A tyrosine, the first of three in a row along a helix, sits in the middle of this binding site, with arginines and a glutamate nearby. The target is a MerR-type helix-turn-helix domain protein from Pediococcus ethanolidurans, and the binder is a 69-residue miniprotein with two helices.

Target: MKIKDAAKLIGIPTETIYYYERAGIIPKVGRDKSGYRDYQTSDLNWLFMVKRFRQTGFSVASIKRFTDMLVSPEDHREEEKQFLNNQLAEVDQKIIALQESKAMLKYKIETFDYHLGLANDKEHPTPEKMWENPNFNLD

Starting binder: NGEGPPDPDMTREERTLYMQLYAAESQLEDLNQALKAATASGDEEARRRLLGQIAAVKRRIAEIERALD

Co-folded model of the target and the binder:
């Protein structure tokens, strides 16, 4: 298929596809008889994988190292697995941080009326009370 | 073109050159289709004109690719 169709299928701009090939984070795309880039299933799989790595926050440089290992005639399977494990660990850390933020927001929402003084302390609580966190009780 | 934001590591200058490359390659595809039709119909004047246009677009593509190096 042509670059326009590949871009629509993967959901990235054509200029991004050109950039990824030139940056070396996907292998060079084969050409048809007329000299046009002809995207095969393997090229689409590479584009999809790179899109997901970029969305996860992997740098162009790190993806290039991974691509170079995958296409190398030498055996890099342990290093390739290490790369994927490192990626998974980064994703897990982001999930944990987001879960902690979610829990804090849920607590503040559930206690919102209490922090506004609905327990008869004051009609207008101070801003400091809005952000009280029981996990930082220094008493 | 596909849809979505550009990759943040691509410079504005690179993005412009890649968009020009896409336009030039699309033009080359259209010209080659027209050349195939002119050849099939025996229109030699159109065939010569299209060959000249194809050569010019190929030179433009090479210029864009050098600018990206």
């Amino acid at each position: 298929m042509k670059i326009k169709d590949a871009a629509k299928l993967i959901g990235i701009p054509t200029e991004t596809i050109y950039y990824y090939e030139r940056a070396g984070i996907i292998p060079k795309v084969g050409r048809d008889k007329s000299g046009y880039r002809d995207y095969q299933t393997s090229d689409l799989n590479w584009l999809f994988m790179v899109k997901r790595f970029r969305q996860t926050g992997f740098s162009v440089a790190s993806i290039k190292r991974f691509t170079d290992m995958l296409v190398s005639p030498e055996d890099h399977r342990e290093e390739e697995k290490q790369f994927l494990n490192n990626q998974l660990a980064e994703v897990d850390q982001k999930i944990i941080a987001l879960q902690e933020s979610k829990a804090m927001l849920k607590y503040k929402i559930e206690t919102f009326d209490y922090h506004l003084g609905l327990a008869n302390d004051k009609e207008h609580p101070t801003p400091e009370k809005m952000w009280e966190n029981p996990n930082f009780n220094l008493d | 073109n596909g849809e979505g934001p550009p990759d943040p590591d691509m410079t504005r200058e690179e993005r412009t050159l890649y968009m020009q490359l896409y336009a030039a390659e699309s033009q080359l595809e259209d010209l080659n289709q027209a050349l195939k039709a002119a050849t099939a119909s025996g229109d030699e004047e159109a065939r010569r004109r299209l060959l000249g246009q194809i050569a010019a677009v190929k030179r433009r593509i090479a210029e864009i690719e050098r600018a990206l190096d």

All structures and binding changes here are a computer model's predictions, not laboratory observations. Every replacement is made in the binder, and each design is compared with the parent sequence, the best one so far.

## Design 1: Two polar positions

Asn32Asp changes a hydrogen-bond partner of target Tyr36, and Glu65Asn changes a second-helix residue with a backbone hydrogen bond to target Arg22. Predicted binding is weaker. The model cannot place this binder reliably, so its contacts offer no explanation.

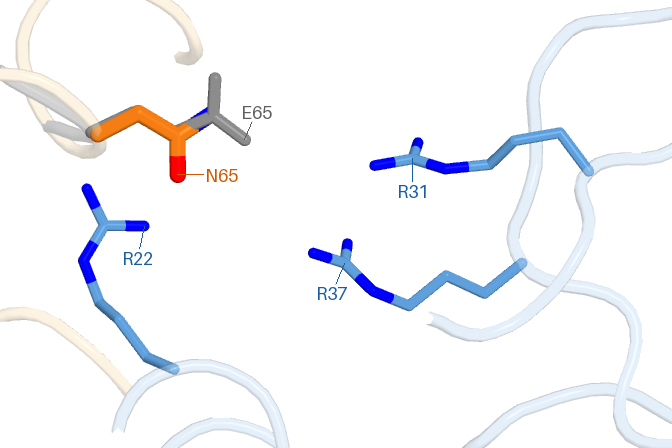
Glu65Asn, overlaid on the parent's pose near target Arg22, Arg31 and Arg37, with the old side chain gray, the new one orange and target residues blue. Each close-up shows one of several predicted models, with close polar atoms joined by dashes; the text follows the consensus of the predictions, so the two can differ.

## Design 2: The opening loop

Pro6Leu alters a residue grazing target Thr16, while Asp9Glu lengthens an acid paired with target Arg54. Predicted binding hardly moves, and the parent stays. Leu6 meets target Pro13, and Glu9 keeps the salt bridge while reaching target Tyr19 and Val60. Binder Arg15 loses its bridge to target Glu15, possibly offsetting these additions.

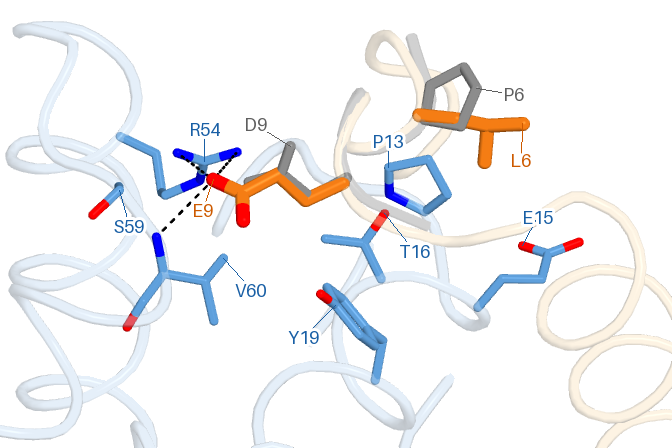
Asp9Glu and Pro6Leu, with target Pro13, Thr16, Tyr19, Arg54 and Val60.

## Design 3: Positions 8 and 32

Pro8Ile replaces a proline at the fringe of target Arg54, and Asn32Glu replaces the amide bonded to target Tyr36. The result is a predicted loss. No trustworthy pose emerges, and neither replacement can be singled out.

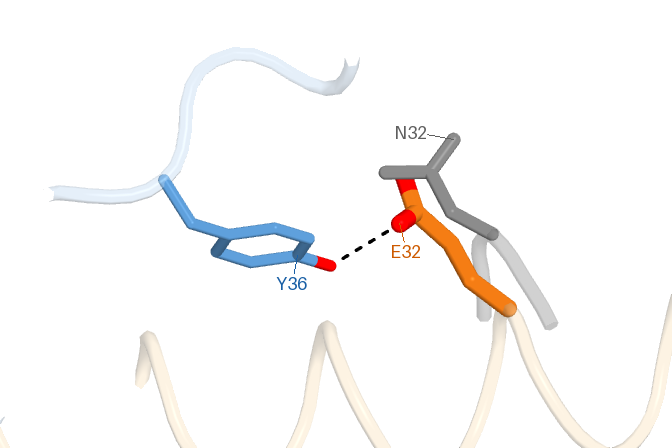
Asn32Glu beside target Tyr36.

## Design 4: A pair of aspartates

Asn32Asp returns, now with Glu65Asp, at the positions hydrogen-bonded to target Tyr36 and Arg22. This is expected to be a stronger binder, and it becomes the parent sequence. Both bonds survive, and Asp65 adds a salt bridge to Arg22. Only position 65 differs from design 1, suggesting that a short, negatively charged side chain suits this arginine.

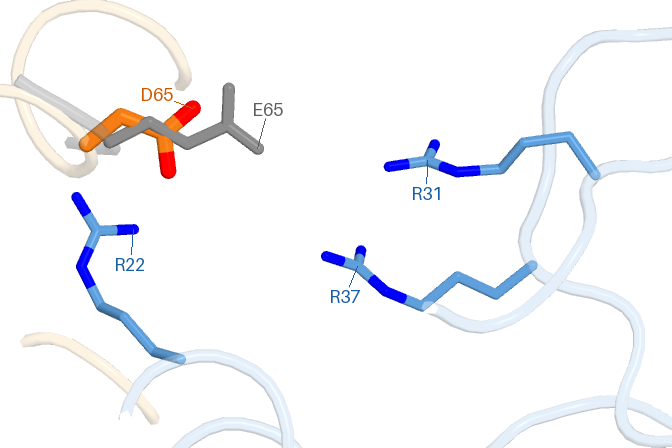
Glu65Asp with target Arg22, Arg31 and Arg37.

## Design 5: An acid and a ring

Pro8Glu changes the proline skirting target Arg54, and Leu28Phe enlarges a residue resting against target Tyr36. Predicted binding weakens. The contacts at both positions are essentially unchanged and do not explain why.

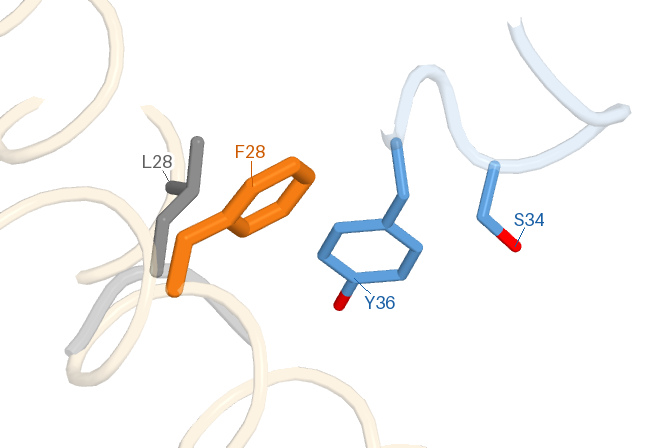
Leu28Phe near target Ser34 and Tyr36.

## Design 6: Glutamine and serine

Asp9Gln neutralizes the partner of target Arg54. Tyr18Ser removes a binder ring nestled among target Glu15, Tyr18, Tyr19 and Arg22. The pair brings a predicted loss. Both new residues form hydrogen bonds, but Gln9 cannot make a salt bridge and Ser18 no longer covers target Tyr19. Either shortfall could matter.

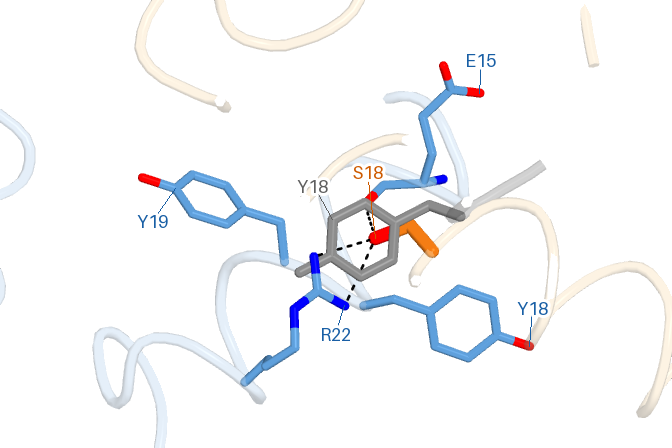
Tyr18Ser among target Glu15, Tyr18, Tyr19 and Arg22.

## Design 7: Valine at 28

Leu28Val trims the residue that leans on target Tyr36 and shares a backbone hydrogen bond with it. Predicted binding is about the same, so the parent stands. Valine still touches the ring but loses the bond, which seems dispensable.

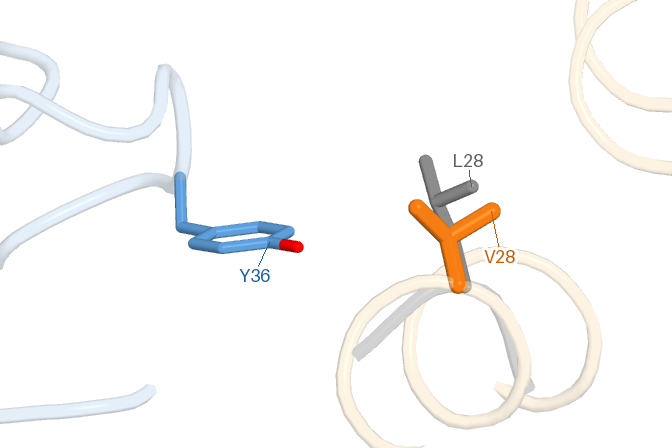
Leu28Val beside target Tyr36.

## Design 8: Around a target glutamate

Arg15Leu and Met19Lys change binder residues lying against target Glu15, with which the arginine also forms a salt bridge. Predicted binding is stronger, and both replacements carry forward. Leu15 and Lys19 each touch the glutamate without bridging to it. That bridge appears unnecessary, though the contacts do not account for the gain.

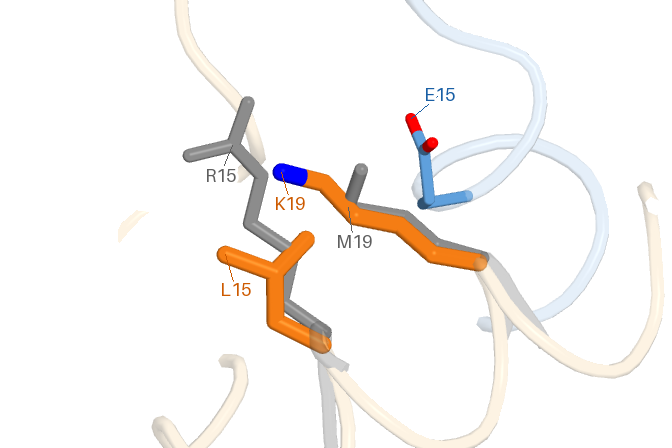
Arg15Leu and Met19Lys around target Glu15.

## Design 9: Glycine at 28

Leu28Gly removes the side chain resting on target Tyr36. A predicted gain makes this the new parent sequence. Gly28 only brushes the ring, while binder Asp32 switches its hydrogen bond from Tyr36 to target Ser34. Binder Lys58 bonds to the Ser34 backbone, and binder Glu29 meets target Lys2. Removing bulk may let this target loop settle against the binder differently.

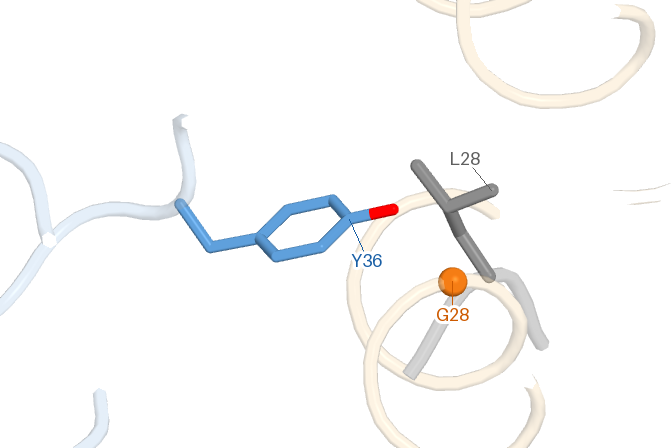
Leu28Gly beside target Tyr36.

## Design 10: Tryptophan at 65

Asp65Trp puts a large ring in place of the acid paired with target Arg22. Predicted binding is much weaker. Trp65 touches target Tyr18, Arg22 and Arg37, but the salt bridge is gone, and binder Asp7 loses its hold on target Thr16 and Tyr20. As in design 1, this basic patch seems to want an acid.

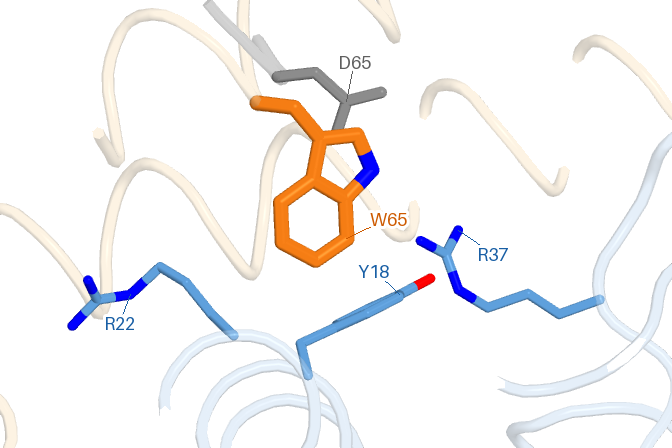
Asp65Trp with target Tyr18, Arg22 and Arg37.

## Design 11: Along the first helix

Glu14Leu changes a residue in glancing contact with target Tyr19, and Asp32Glu extends the partner of target Ser34. This is expected to be a weaker binder. Glu32 keeps its bond and touches target Tyr36, while Leu14 finds no lasting partner. Binder Asp9 also loses its bridge to target Arg54, a possible cause.

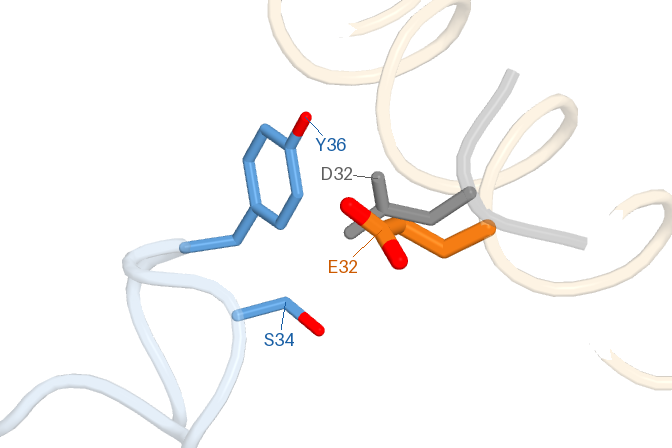
Asp32Glu near target Ser34 and Tyr36.

## Design 12: A charge reversal

Glu29Arg flips the charge of a residue touching target Lys2 and Tyr36. There is no clear predicted change, and the parent remains. Arg29 keeps those neighbors, pairs with the target's Asp32 and bonds to the backbone of target Arg37. With charges of both signs nearby, either sign may be acceptable.

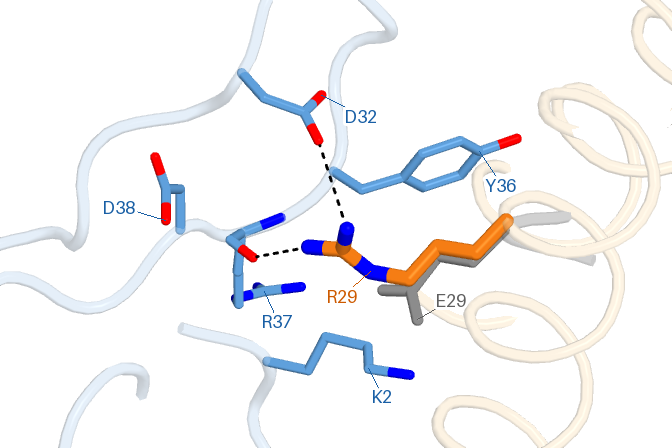
Glu29Arg with target Lys2, Asp32, Tyr36 and Arg37.

## Design 13: The terminus and loop

Asn1Ala alters a residue just reaching target Lys4 and Lys8. Asp9Glu again lengthens the acid that pairs with target Arg54 and touches Tyr19 and Val60. Predicted binding holds level, so neither is kept. Ala1 makes backbone hydrogen bonds with target Thr14 and Glu15, and Glu9 preserves the salt bridge. Either acid apparently serves at position 9.

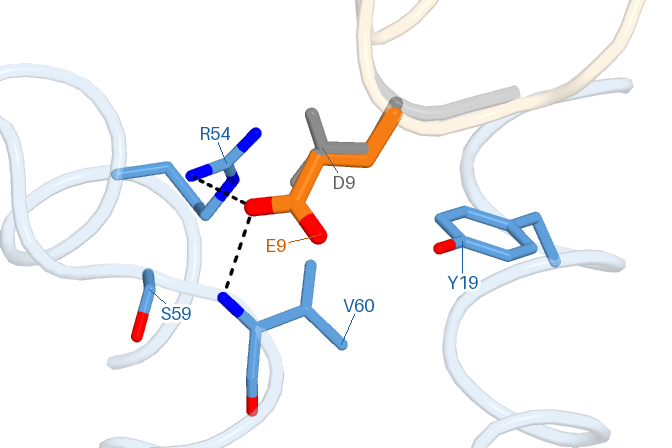
Asp9Glu with target Tyr19, Arg54 and Val60.

## Design 14: Two shorter side chains

Tyr22Val replaces a ring set against target Ile3, Thr14 and Tyr18. Glu25Asp shortens an acid that bonds to target Tyr18, touches Tyr36 and pairs with Arg37. The predicted loss is large. Val22 misses Ile3, and Asp25 retains only the Tyr18 hydrogen bond, so both may lack the necessary reach.

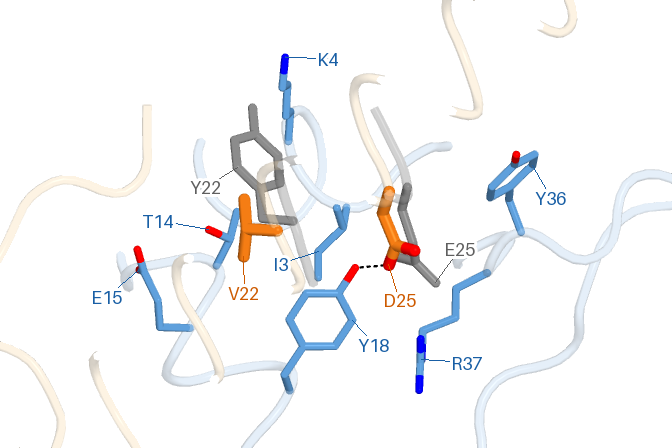
Tyr22Val and Glu25Asp with target Ile3, Thr14, Tyr18, Tyr36 and Arg37.

## Design 15: Leucine at 22

Tyr22Leu changes only the ring that meets target Ile3, Thr14 and Tyr18. Predicted binding falls sharply. Leu22 touches target Lys4 and Thr14 but leaves Ile3 and Tyr18. Being hydrophobic is apparently not enough, and this surface probably needs a broad, flat side chain.

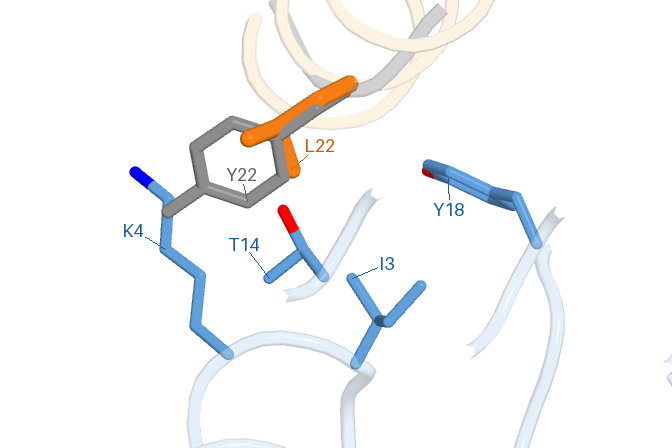
Tyr22Leu with target Ile3, Lys4, Thr14 and Tyr18.

## Design 16: Where loop meets helix

Met10Pro replaces a residue lying across target Glu15, Thr16 and Tyr19, while Glu14Asp shortens one skimming Tyr19. This is expected to be a much weaker binder. Asp14 pairs with target Arg22, but Pro10 has no stable contact, the binder shifts, and its Asp9 parts from target Arg54. Methionine may help seat the loop, although its effect is not isolated.

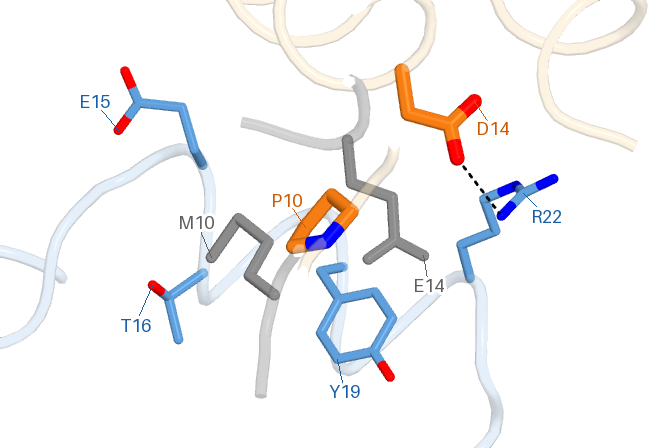
Met10Pro and Glu14Asp with target Glu15, Thr16, Tyr19 and Arg22.

## Design 17: Neighbors on the helix

Leu21Phe enlarges a residue touching target Tyr18, and Tyr22Gly removes the ring against target Ile3, Thr14 and Tyr18. A large predicted loss follows. Phe21 additionally reaches target Arg37, but Gly22 leaves its patch almost bare. Given design 15, the missing tyrosine is the likelier cause.

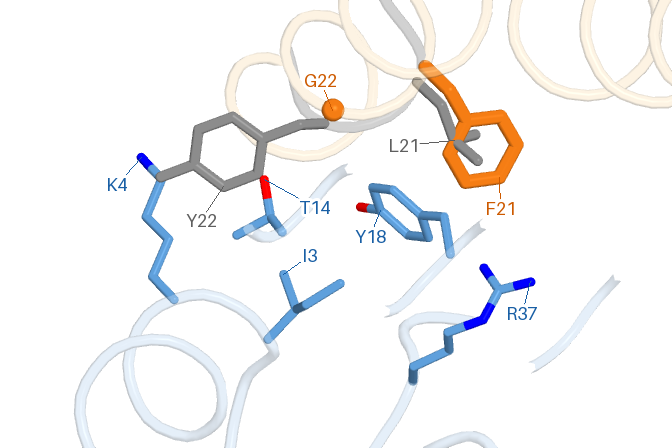
Tyr22Gly and Leu21Phe with target Ile3, Thr14, Tyr18 and Arg37.

## Design 18: Removing a hydroxyl

Tyr18Phe takes the hydroxyl off the binder ring among target Glu15, Tyr18, Tyr19 and Arg22. Predicted binding is essentially unchanged, and the parent stays. Phe18 keeps all those neighbors, suggesting that the ring does the work.

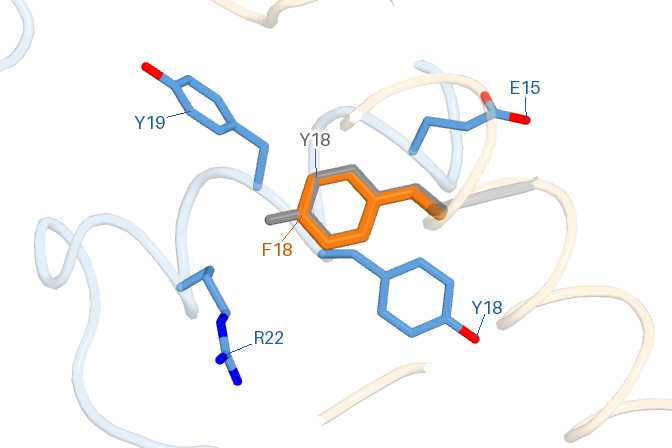
Tyr18Phe among target Glu15, Tyr18, Tyr19 and Arg22.

## What the target wants

The best overall is design 9, carrying Arg15Leu, Met19Lys, Leu28Gly, Asn32Asp and Glu65Asp. Its modelled interface is confident, and its predicted binding is much stronger than the starting binder's.

Final binder: NGEGPPDPDMTREELTLYKQLYAAESQGEDLDQALKAATASGDEEARRRLLGQIAAVKRRIAEIDRALD

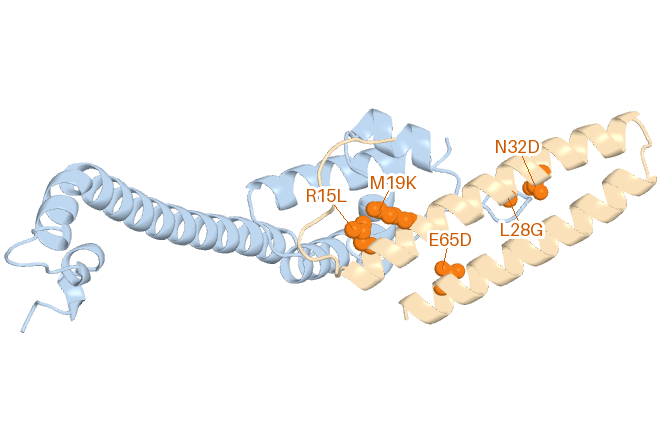
The final complex, with the target pale blue, the binder pale orange and side chains that differ from the start as orange spheres.

The predictions favor an aromatic center around target Tyr18. The binder's position 22 prefers tyrosine to every smaller residue tried, while its position 18 accepts tyrosine or phenylalanine. Binder Met10 and Leu21 extend this packing, though neither is tested alone.

Around that center, the predictions favor binder acids facing target arginines: Asp7 and either acid at 9 for Arg54, Glu25 for Arg37, and Asp65 and Asp69 for Arg22. The evidence is most direct at 65. Near target Ser34 and Tyr36, glycine does best at binder position 28, and 29 tolerates either charge.

The clearest things to avoid are shrinking binder Tyr22 and giving up the charge at 65. Extra contacts elsewhere do not make up for either in these predictions.